# Fitting a minibinder to Mediator subunit 21

How can a small protein cover a greasy patch that is ringed with charge? The helical site on Mediator of RNA polymerase II transcription subunit 21, from Didymosphaeriaceae, poses this problem: its aromatic and aliphatic side chains lie among arginines, lysines and histidines. All structures and outcomes here are computed, and none is measured.

Target: MAPPPVFRGETTLTTIQTIDQLTTRVHELFQQAFDLYHDSKHAIVASERENASLQLRVLSETLQKDIAGQQEVSASLNVTDVAEVHVTAGYTKDEAVIRAKEDLAGLSRRIETIERLISKIVAEMVYGNFSQ

Starting binder, 79 residues: SYEKAKKELEKMKKIVEKMMKDGKNSERVQFMLEFMLRMVKVAMEEVEEDKDDDDDDEAEDIAELLLKLFLSILKNLFQ

Co-folded model of the target and the binder:
């Protein structure tokens, strides 16, 4: 029985998959954040509400750090690495570079948009929910 | 464009408001819908602040991202 091949083309694949991975991560953490937000308002025992509020703040800091980490990974990628995926898919070198530039610009913009929107939503959970 | 993003966010708002009027929602579902309405309002404010800038593409990204998050949340909430 032959072992499966180990694939080492991770640089470009990681770039293309970064938005999907970040979206999945945000969804998972958002479910946890929502549970904590609900408990911060509706848990019967006051100490449980206070604990949920503290955990929500910690989770929001973790999420912001995760997003910042993805922004650093995105900024470290270069066009040549991303273009290799498109050359493998059959595009010419010139076409592959154009597509890679579009991919990287799109990745950077989407990470920034995710960060900004999620930061505002988390601020609503932590600070803006005292309207009674 | 800005106008399209605004219309999409208004559709989401109306959908959430309609779902909130369903008398059979559990307390947890009702709380989630109320939070989703707040998220739509935050996103609408963000789009409105950007309307005079060169960020028309950003307004569409905001609406698209919020829609993806909403659909993902709704799928899990009602599965």

The binder meets the target with its second and third helices. Each step places mutations in the parent, the best design so far, and is compared with it.

## Step 1: F35N, R38M, E58Y

The predicted verdict on F35N, R38M and E58Y is a loss. In the parent's helix 2, Phe35 rests against target Phe30, Tyr37, Ile121 and Met125, and Arg38 hydrogen-bonds to target Tyr37. Glu58 in helix 3 pairs with target Arg116. The variant has no reliable placement, so the cause is uncertain, though asparagine seems ill suited to Phe35's greasy surroundings.

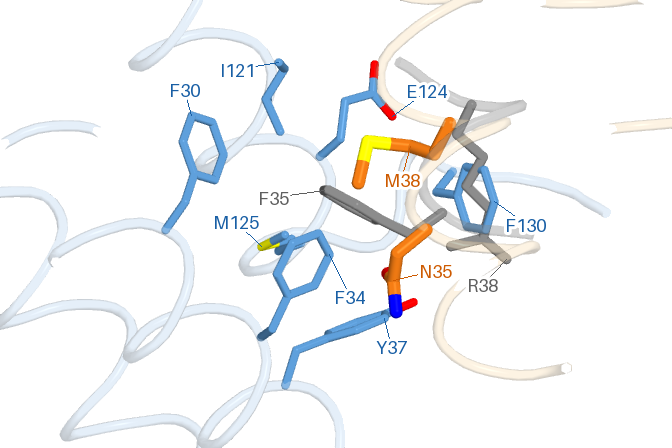
F35N and R38M near target Phe30, Tyr37, Ile121 and Met125, with old side chains gray, new ones orange and target residues blue. Each close-up shows one of several predicted models, with close polar atoms joined by dashes; the description keeps to bonds found in a majority of the models.

## Step 2: R28M, D61Q

The modelled effect of R28M and D61Q on binding is detrimental. Both remove charges that form salt bridges: binder Arg28 (helix 2) with target Asp35, and binder Asp61 (helix 3) with target Arg109. The variant docks too uncertainly to blame either.

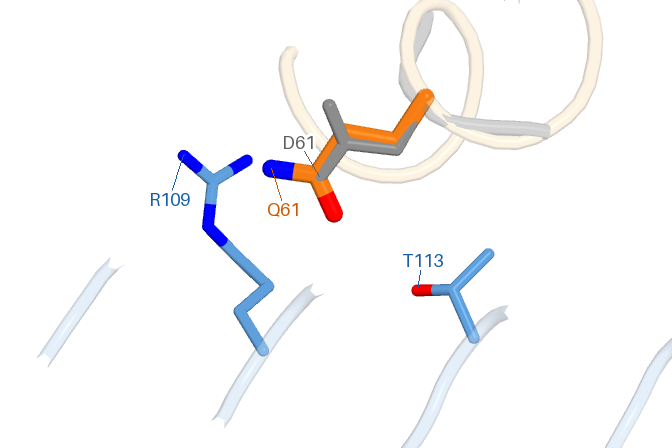
D61Q near target Arg109 and Thr113, with the variant laid onto the parent's pose.

## Step 3: E58Q, I62R

With E58Q and I62R in helix 3, the complex is predicted to form less readily. The parent's Glu58 bridges to target Arg116, while Ile62 grazes target Thr113 and Arg116. No clear arrangement emerges, but a new arginine beside the target's own may be repelled.

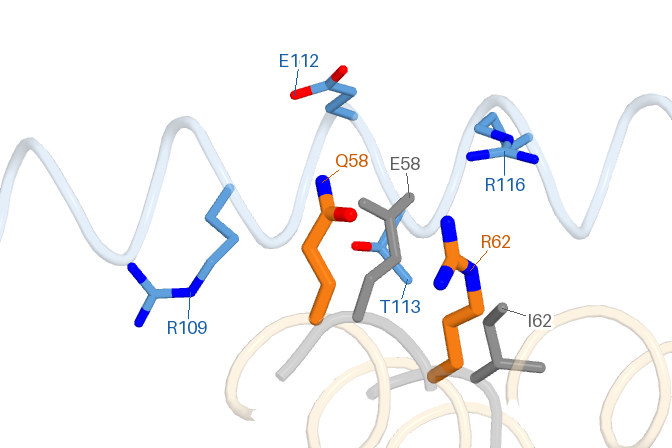
E58Q and I62R near target Arg109, Thr113 and Arg116.

## Step 4: E46L, D61A, N76K

E46L, D61A and N76K likely make a better binder than the parent, and all are kept. In helix 2, position 46 gives up salt bridges to target Arg116 and Lys120, but leucine still lies against both and adds target Leu117. Long charged side chains have hydrocarbon stems that can suit such a neighbor.

In helix 3, Ala61 touches target Arg110 instead of bridging to Arg109, and Lys76 trades a hydrogen bond with target His27 for a salt bridge with target Asp35. Their separate contributions are unknown.

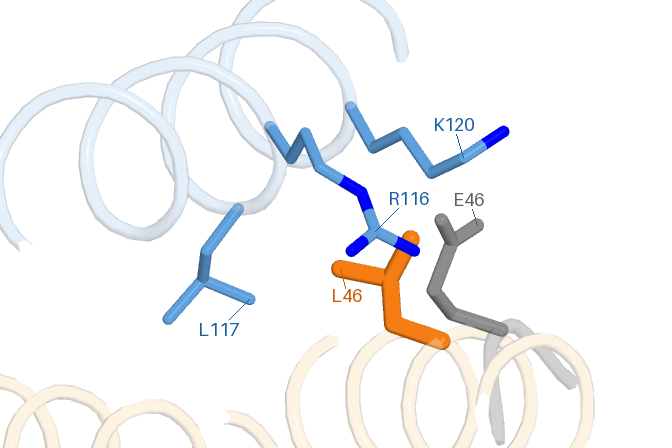
E46L beside target Arg116, Leu117 and Lys120.

## Step 5: F35I, E49Q

For F35I and E49Q in helix 2, the computed verdict is a loss. Binder Phe35 reaches target Phe34, Tyr37, Ile121, Met125 and Phe130, whereas isoleucine reaches only Phe34. Gln49 also loses glutamate's salt bridge to target Arg116. Greasiness alone may be insufficient at position 35, where a broad ring spans more surface.

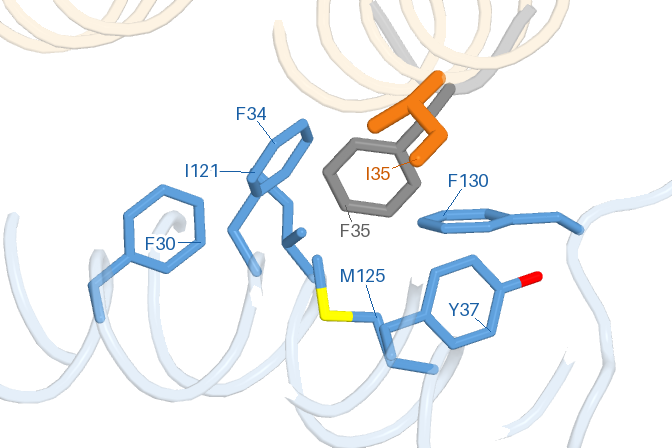
F35I among target Phe34, Tyr37, Ile121, Met125 and Phe130.

## Step 6: R28Y, K68E

The predicted effect of R28Y and K68E on binding is favorable, and both enter the parent. Binder Arg28 only brushes target His38; tyrosine settles against it and hydrogen-bonds to target Asp35. In helix 3, Lys68 touches target Thr23, while its replacement forms a salt bridge with target Arg110. Either change could account for the gain.

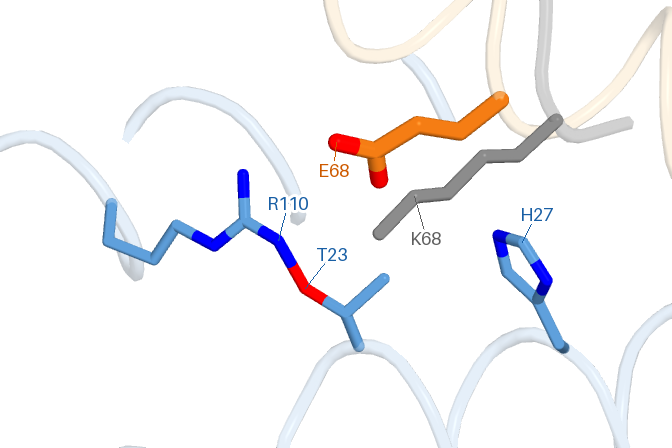
K68E near target Thr23, His27 and Arg110.

## Step 7: M39F

With M39F, the complex is expected to form far less readily. Met39 in binder helix 2 fits against target Phe30 and Ile121, and the variant finds no dependable docking position. A rigid ring probably cannot adapt to this spot as flexible methionine does.

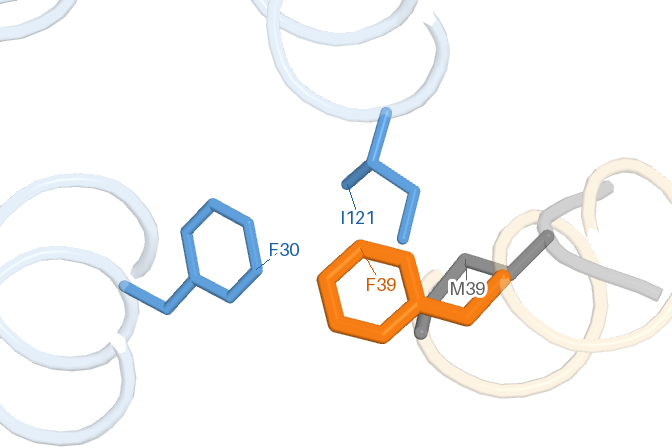
M39F beside target Phe30 and Ile121.

## Step 8: D57H, E68D

D57H and E68D in helix 3 likely give a poorer binder. His57 touches target Arg109, as aspartate does. Asp68 keeps its charge but loses the salt bridge to target Arg110 and merely skims target His27. Being one carbon shorter than glutamate, it may lack the reach.

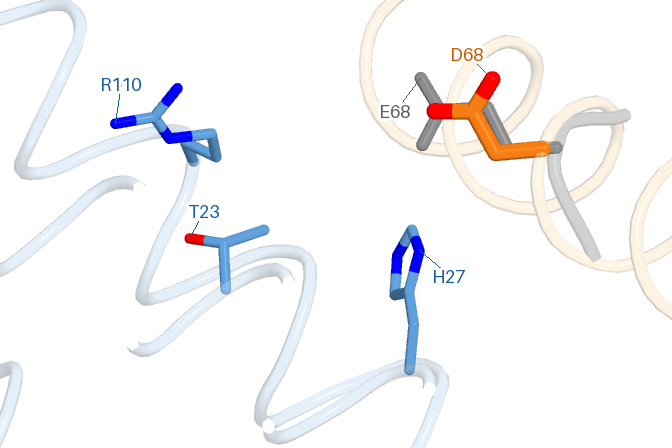
E68D near target Thr23, His27 and Arg110.

## Step 9: F31K, M32L

The modelled verdict on F31K and M32L is a large loss. Phe31 in binder helix 2 lies against target Tyr37, His38, Lys41 and His42; lysine holds no lasting contact, perhaps because this patch already carries positive charge. The binder shifts, and Leu32 meets target His38 where methionine meets Phe34.

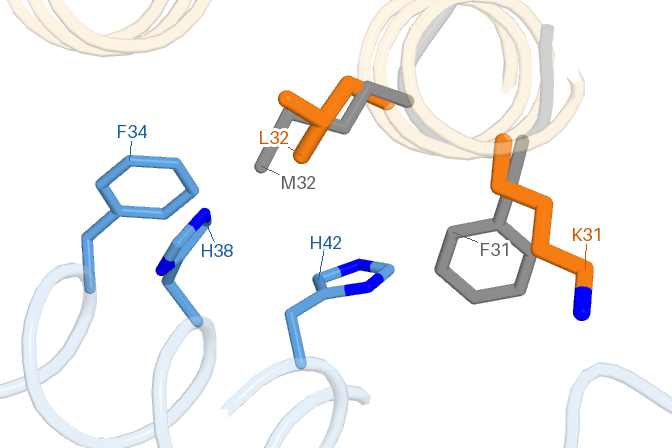
F31K and M32L near target Phe34, His38 and His42, with the old binder laid onto the new pose.

## Step 10: L46V

The computed effect of L46V on binding is detrimental. The shorter valine retains target Leu117 and Lys120 but loses Arg116. Farther along helix 2, binder Glu27 and Tyr28 also lose hydrogen bonds. This lone mutation suggests that leucine's length matters here.

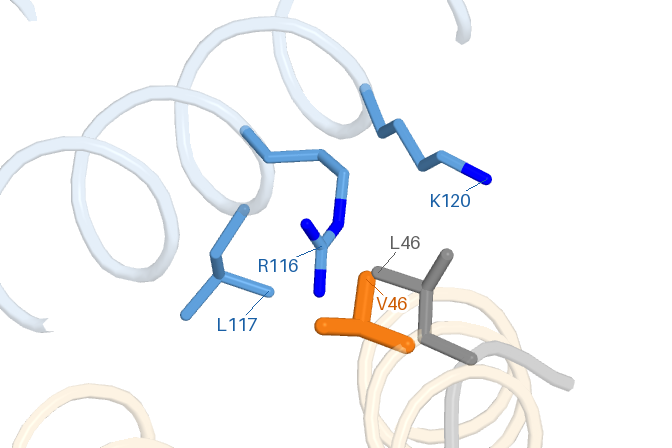
L46V beside target Arg116, Leu117 and Lys120.

## Step 11: F31N, V42Q, I73F

With F31N, V42Q and I73F, the complex is predicted to form less readily. Asn31 hydrogen-bonds to target His38 and touches Lys41, but gives up Tyr37 and His42. Gln42 in binder helix 2 adds target Ile121 and Glu124, and Phe73 in helix 3 adds target Gln31. These additions may not repay the lost ring at position 31, although no mutation is isolated.

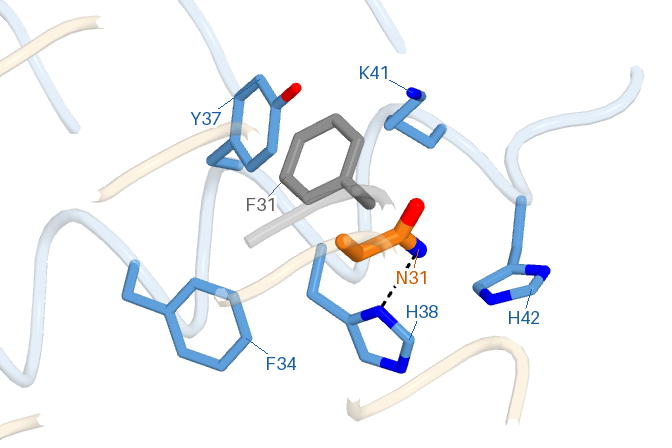
F31N near target Tyr37, His38, Lys41 and His42.

## Step 12: L65V

L65V in helix 3 likely makes a far better binder and is carried forward. Valine touches the same target residues as leucine: Thr113, Ile114 and Leu117. Elsewhere, binder Val42 gains target Ile121, while salt bridges to target Arg109 disappear. The contacts do not explain so large a gain; a smaller side chain may let the helices seat more comfortably.

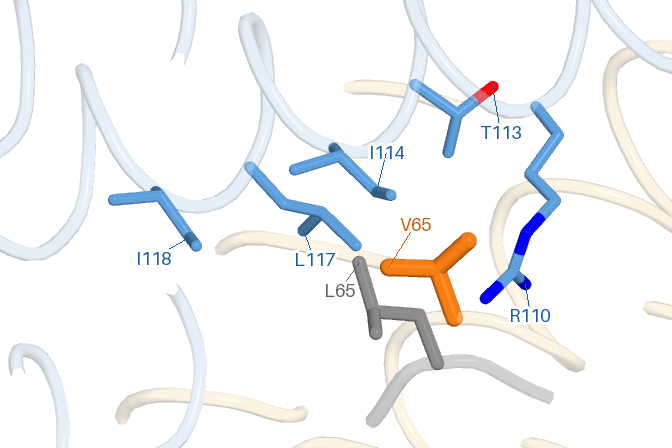
L65V beside target Thr113, Ile114 and Leu117.

## Step 13: Y28R, E68M, L69A

The predicted verdict on Y28R, E68M and L69A is a large loss. They remove binder Tyr28's ring from target Phe34 and His38, Glu68's charge from target Arg110, and Leu69's bulk, in helix 3, from target Phe30 and Ile118. The variant cannot be placed with confidence, and any of these could be responsible.

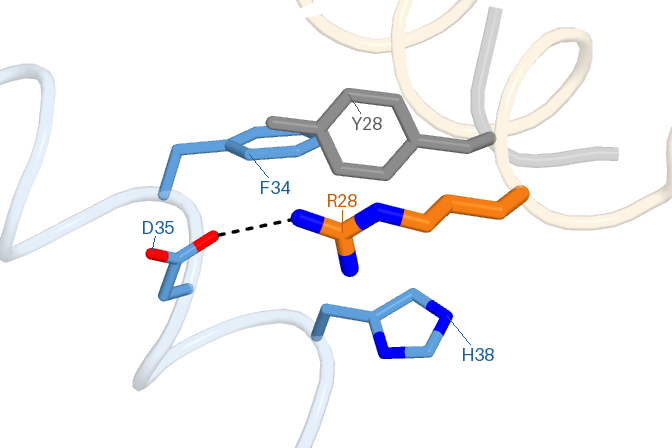
Y28R near target Phe34, Asp35 and His38.

## Step 14: M39F

In the current parent, the modelled effect of M39F on binding is strongly detrimental. This time the ring touches target Phe30 and Ile121, just as methionine does, but binder Phe31, Ser72 and Lys76 lose contacts elsewhere. Together with step 7, this suggests that the ring's shape disturbs the wider fit.

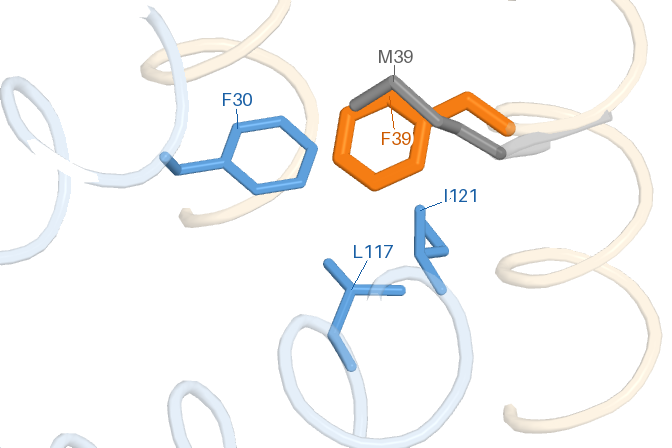
M39F among target Phe30, Leu117 and Ile121.

## Step 15: R38N, E58K, I62V, S72L

With R38N, E58K, I62V and S72L, the complex is expected to form more readily, and all join the parent. Binder Asn38 exchanges a salt bridge with target Glu124 for contact with target Phe130, including a hydrogen bond to its backbone. In helix 3, Leu72 covers target Gln31 as well as His27, and Val62 keeps target Thr113.

Lys58 sits near the like charge of target Arg116, though the glutamate it replaces has a similar problem with target Glu112. A successful set can include an unhelpful member, so none earns individual credit.

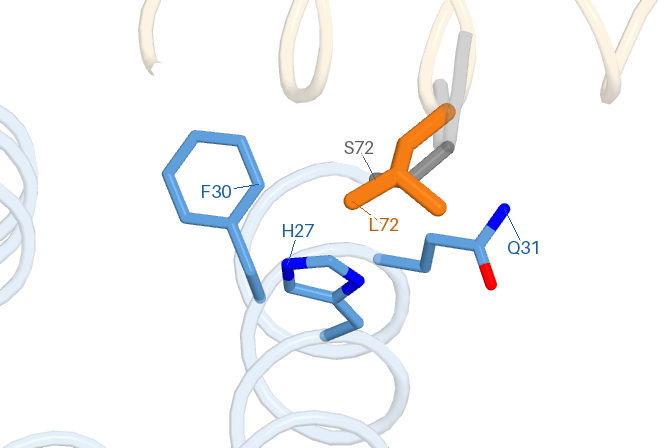
S72L beside target His27, Phe30 and Gln31.

## Step 16: D57N

D57N likely leaves binding on par with the parent, which stays unchanged. Asn57 in binder helix 3 still touches target Arg109 but loses the salt bridge. That bridge appears dispensable, perhaps because the parent's Asp55 also pairs with Arg109.

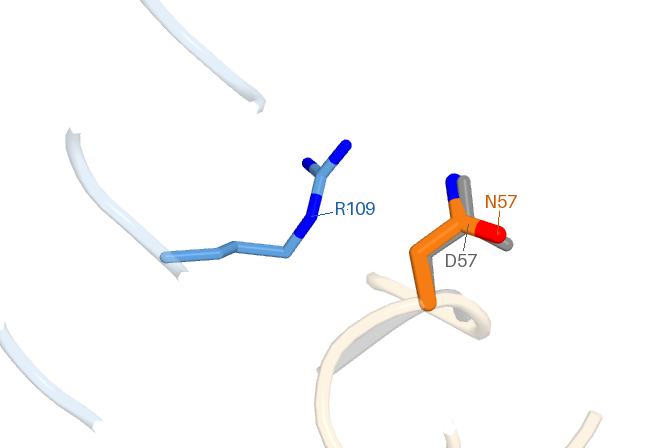
D57N beside target Arg109.

## Step 17: Y28R, L69K

The computed verdict on Y28R and L69K is a loss. Binder Arg28 fails to hold tyrosine's contacts with target Phe34 and His38. Lys69 keeps target Phe30 and Ile118 and hydrogen-bonds to His27, but loses Leu117. Placing a charge among these greasy residues may cost more than the hydrogen bond returns.

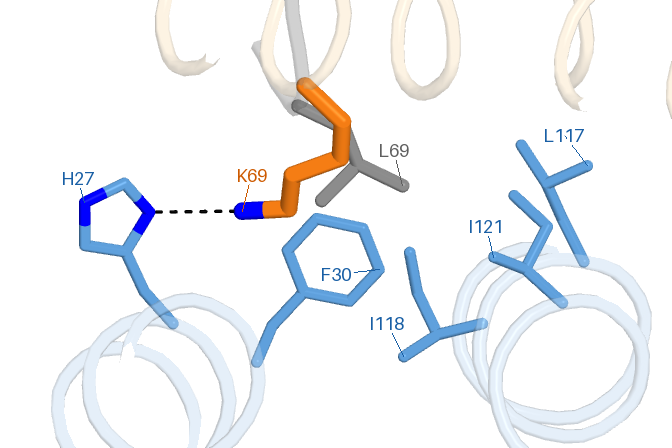
L69K among target His27, Phe30, Leu117 and Ile118.

## What this target wants

The best design comes from step 15 and combines the mutations of steps 4, 6, 12 and 15. It is predicted to bind far better than the start, with a confidently modelled interface.

Final binder: SYEKAKKELEKMKKIVEKMMKDGKNSEYVQFMLEFMLNMVKVAMELVEEDKDDDDDDKAEAVAEVLLELFLLILKKLFQ

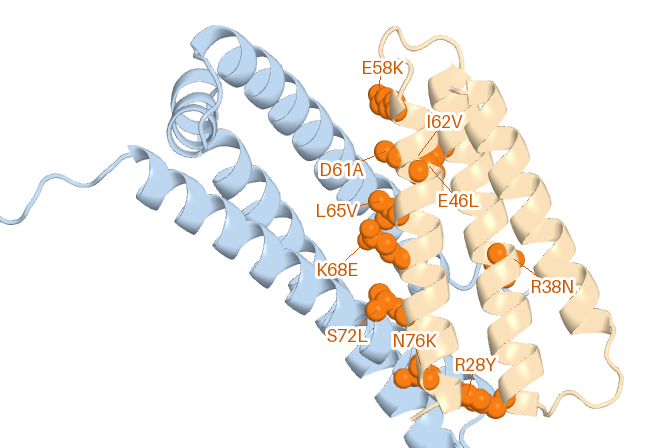
The final complex, with the target pale blue, the binder pale orange and side chains that differ from the start as orange spheres.

The predictions favor a hydrophobic center with carefully sized side chains. Single mutations give the clearest evidence: flexible methionine at binder position 39 against target Phe30 and Ile121, leucine at 46 against target Arg116 and Leu117, and compact valine at 65 against target Thr113, Ile114 and Leu117.

Grouped mutations point, less certainly, to aromatic rings at binder positions 28, 31 and 35, covering the target's surface around Phe34, Tyr37 and His38, and to leucine at 69. At the rim, the favored design pairs binder Glu68 with target Arg110, Glu49 with target Arg116, and Lys76 with target Asp35, while the charge at 57 seems optional.

The predictions argue against a ring at 39, shorter side chains at 46 or 68, the bulkier leucine at 65, and small or polar replacements at 31, 35 and 69.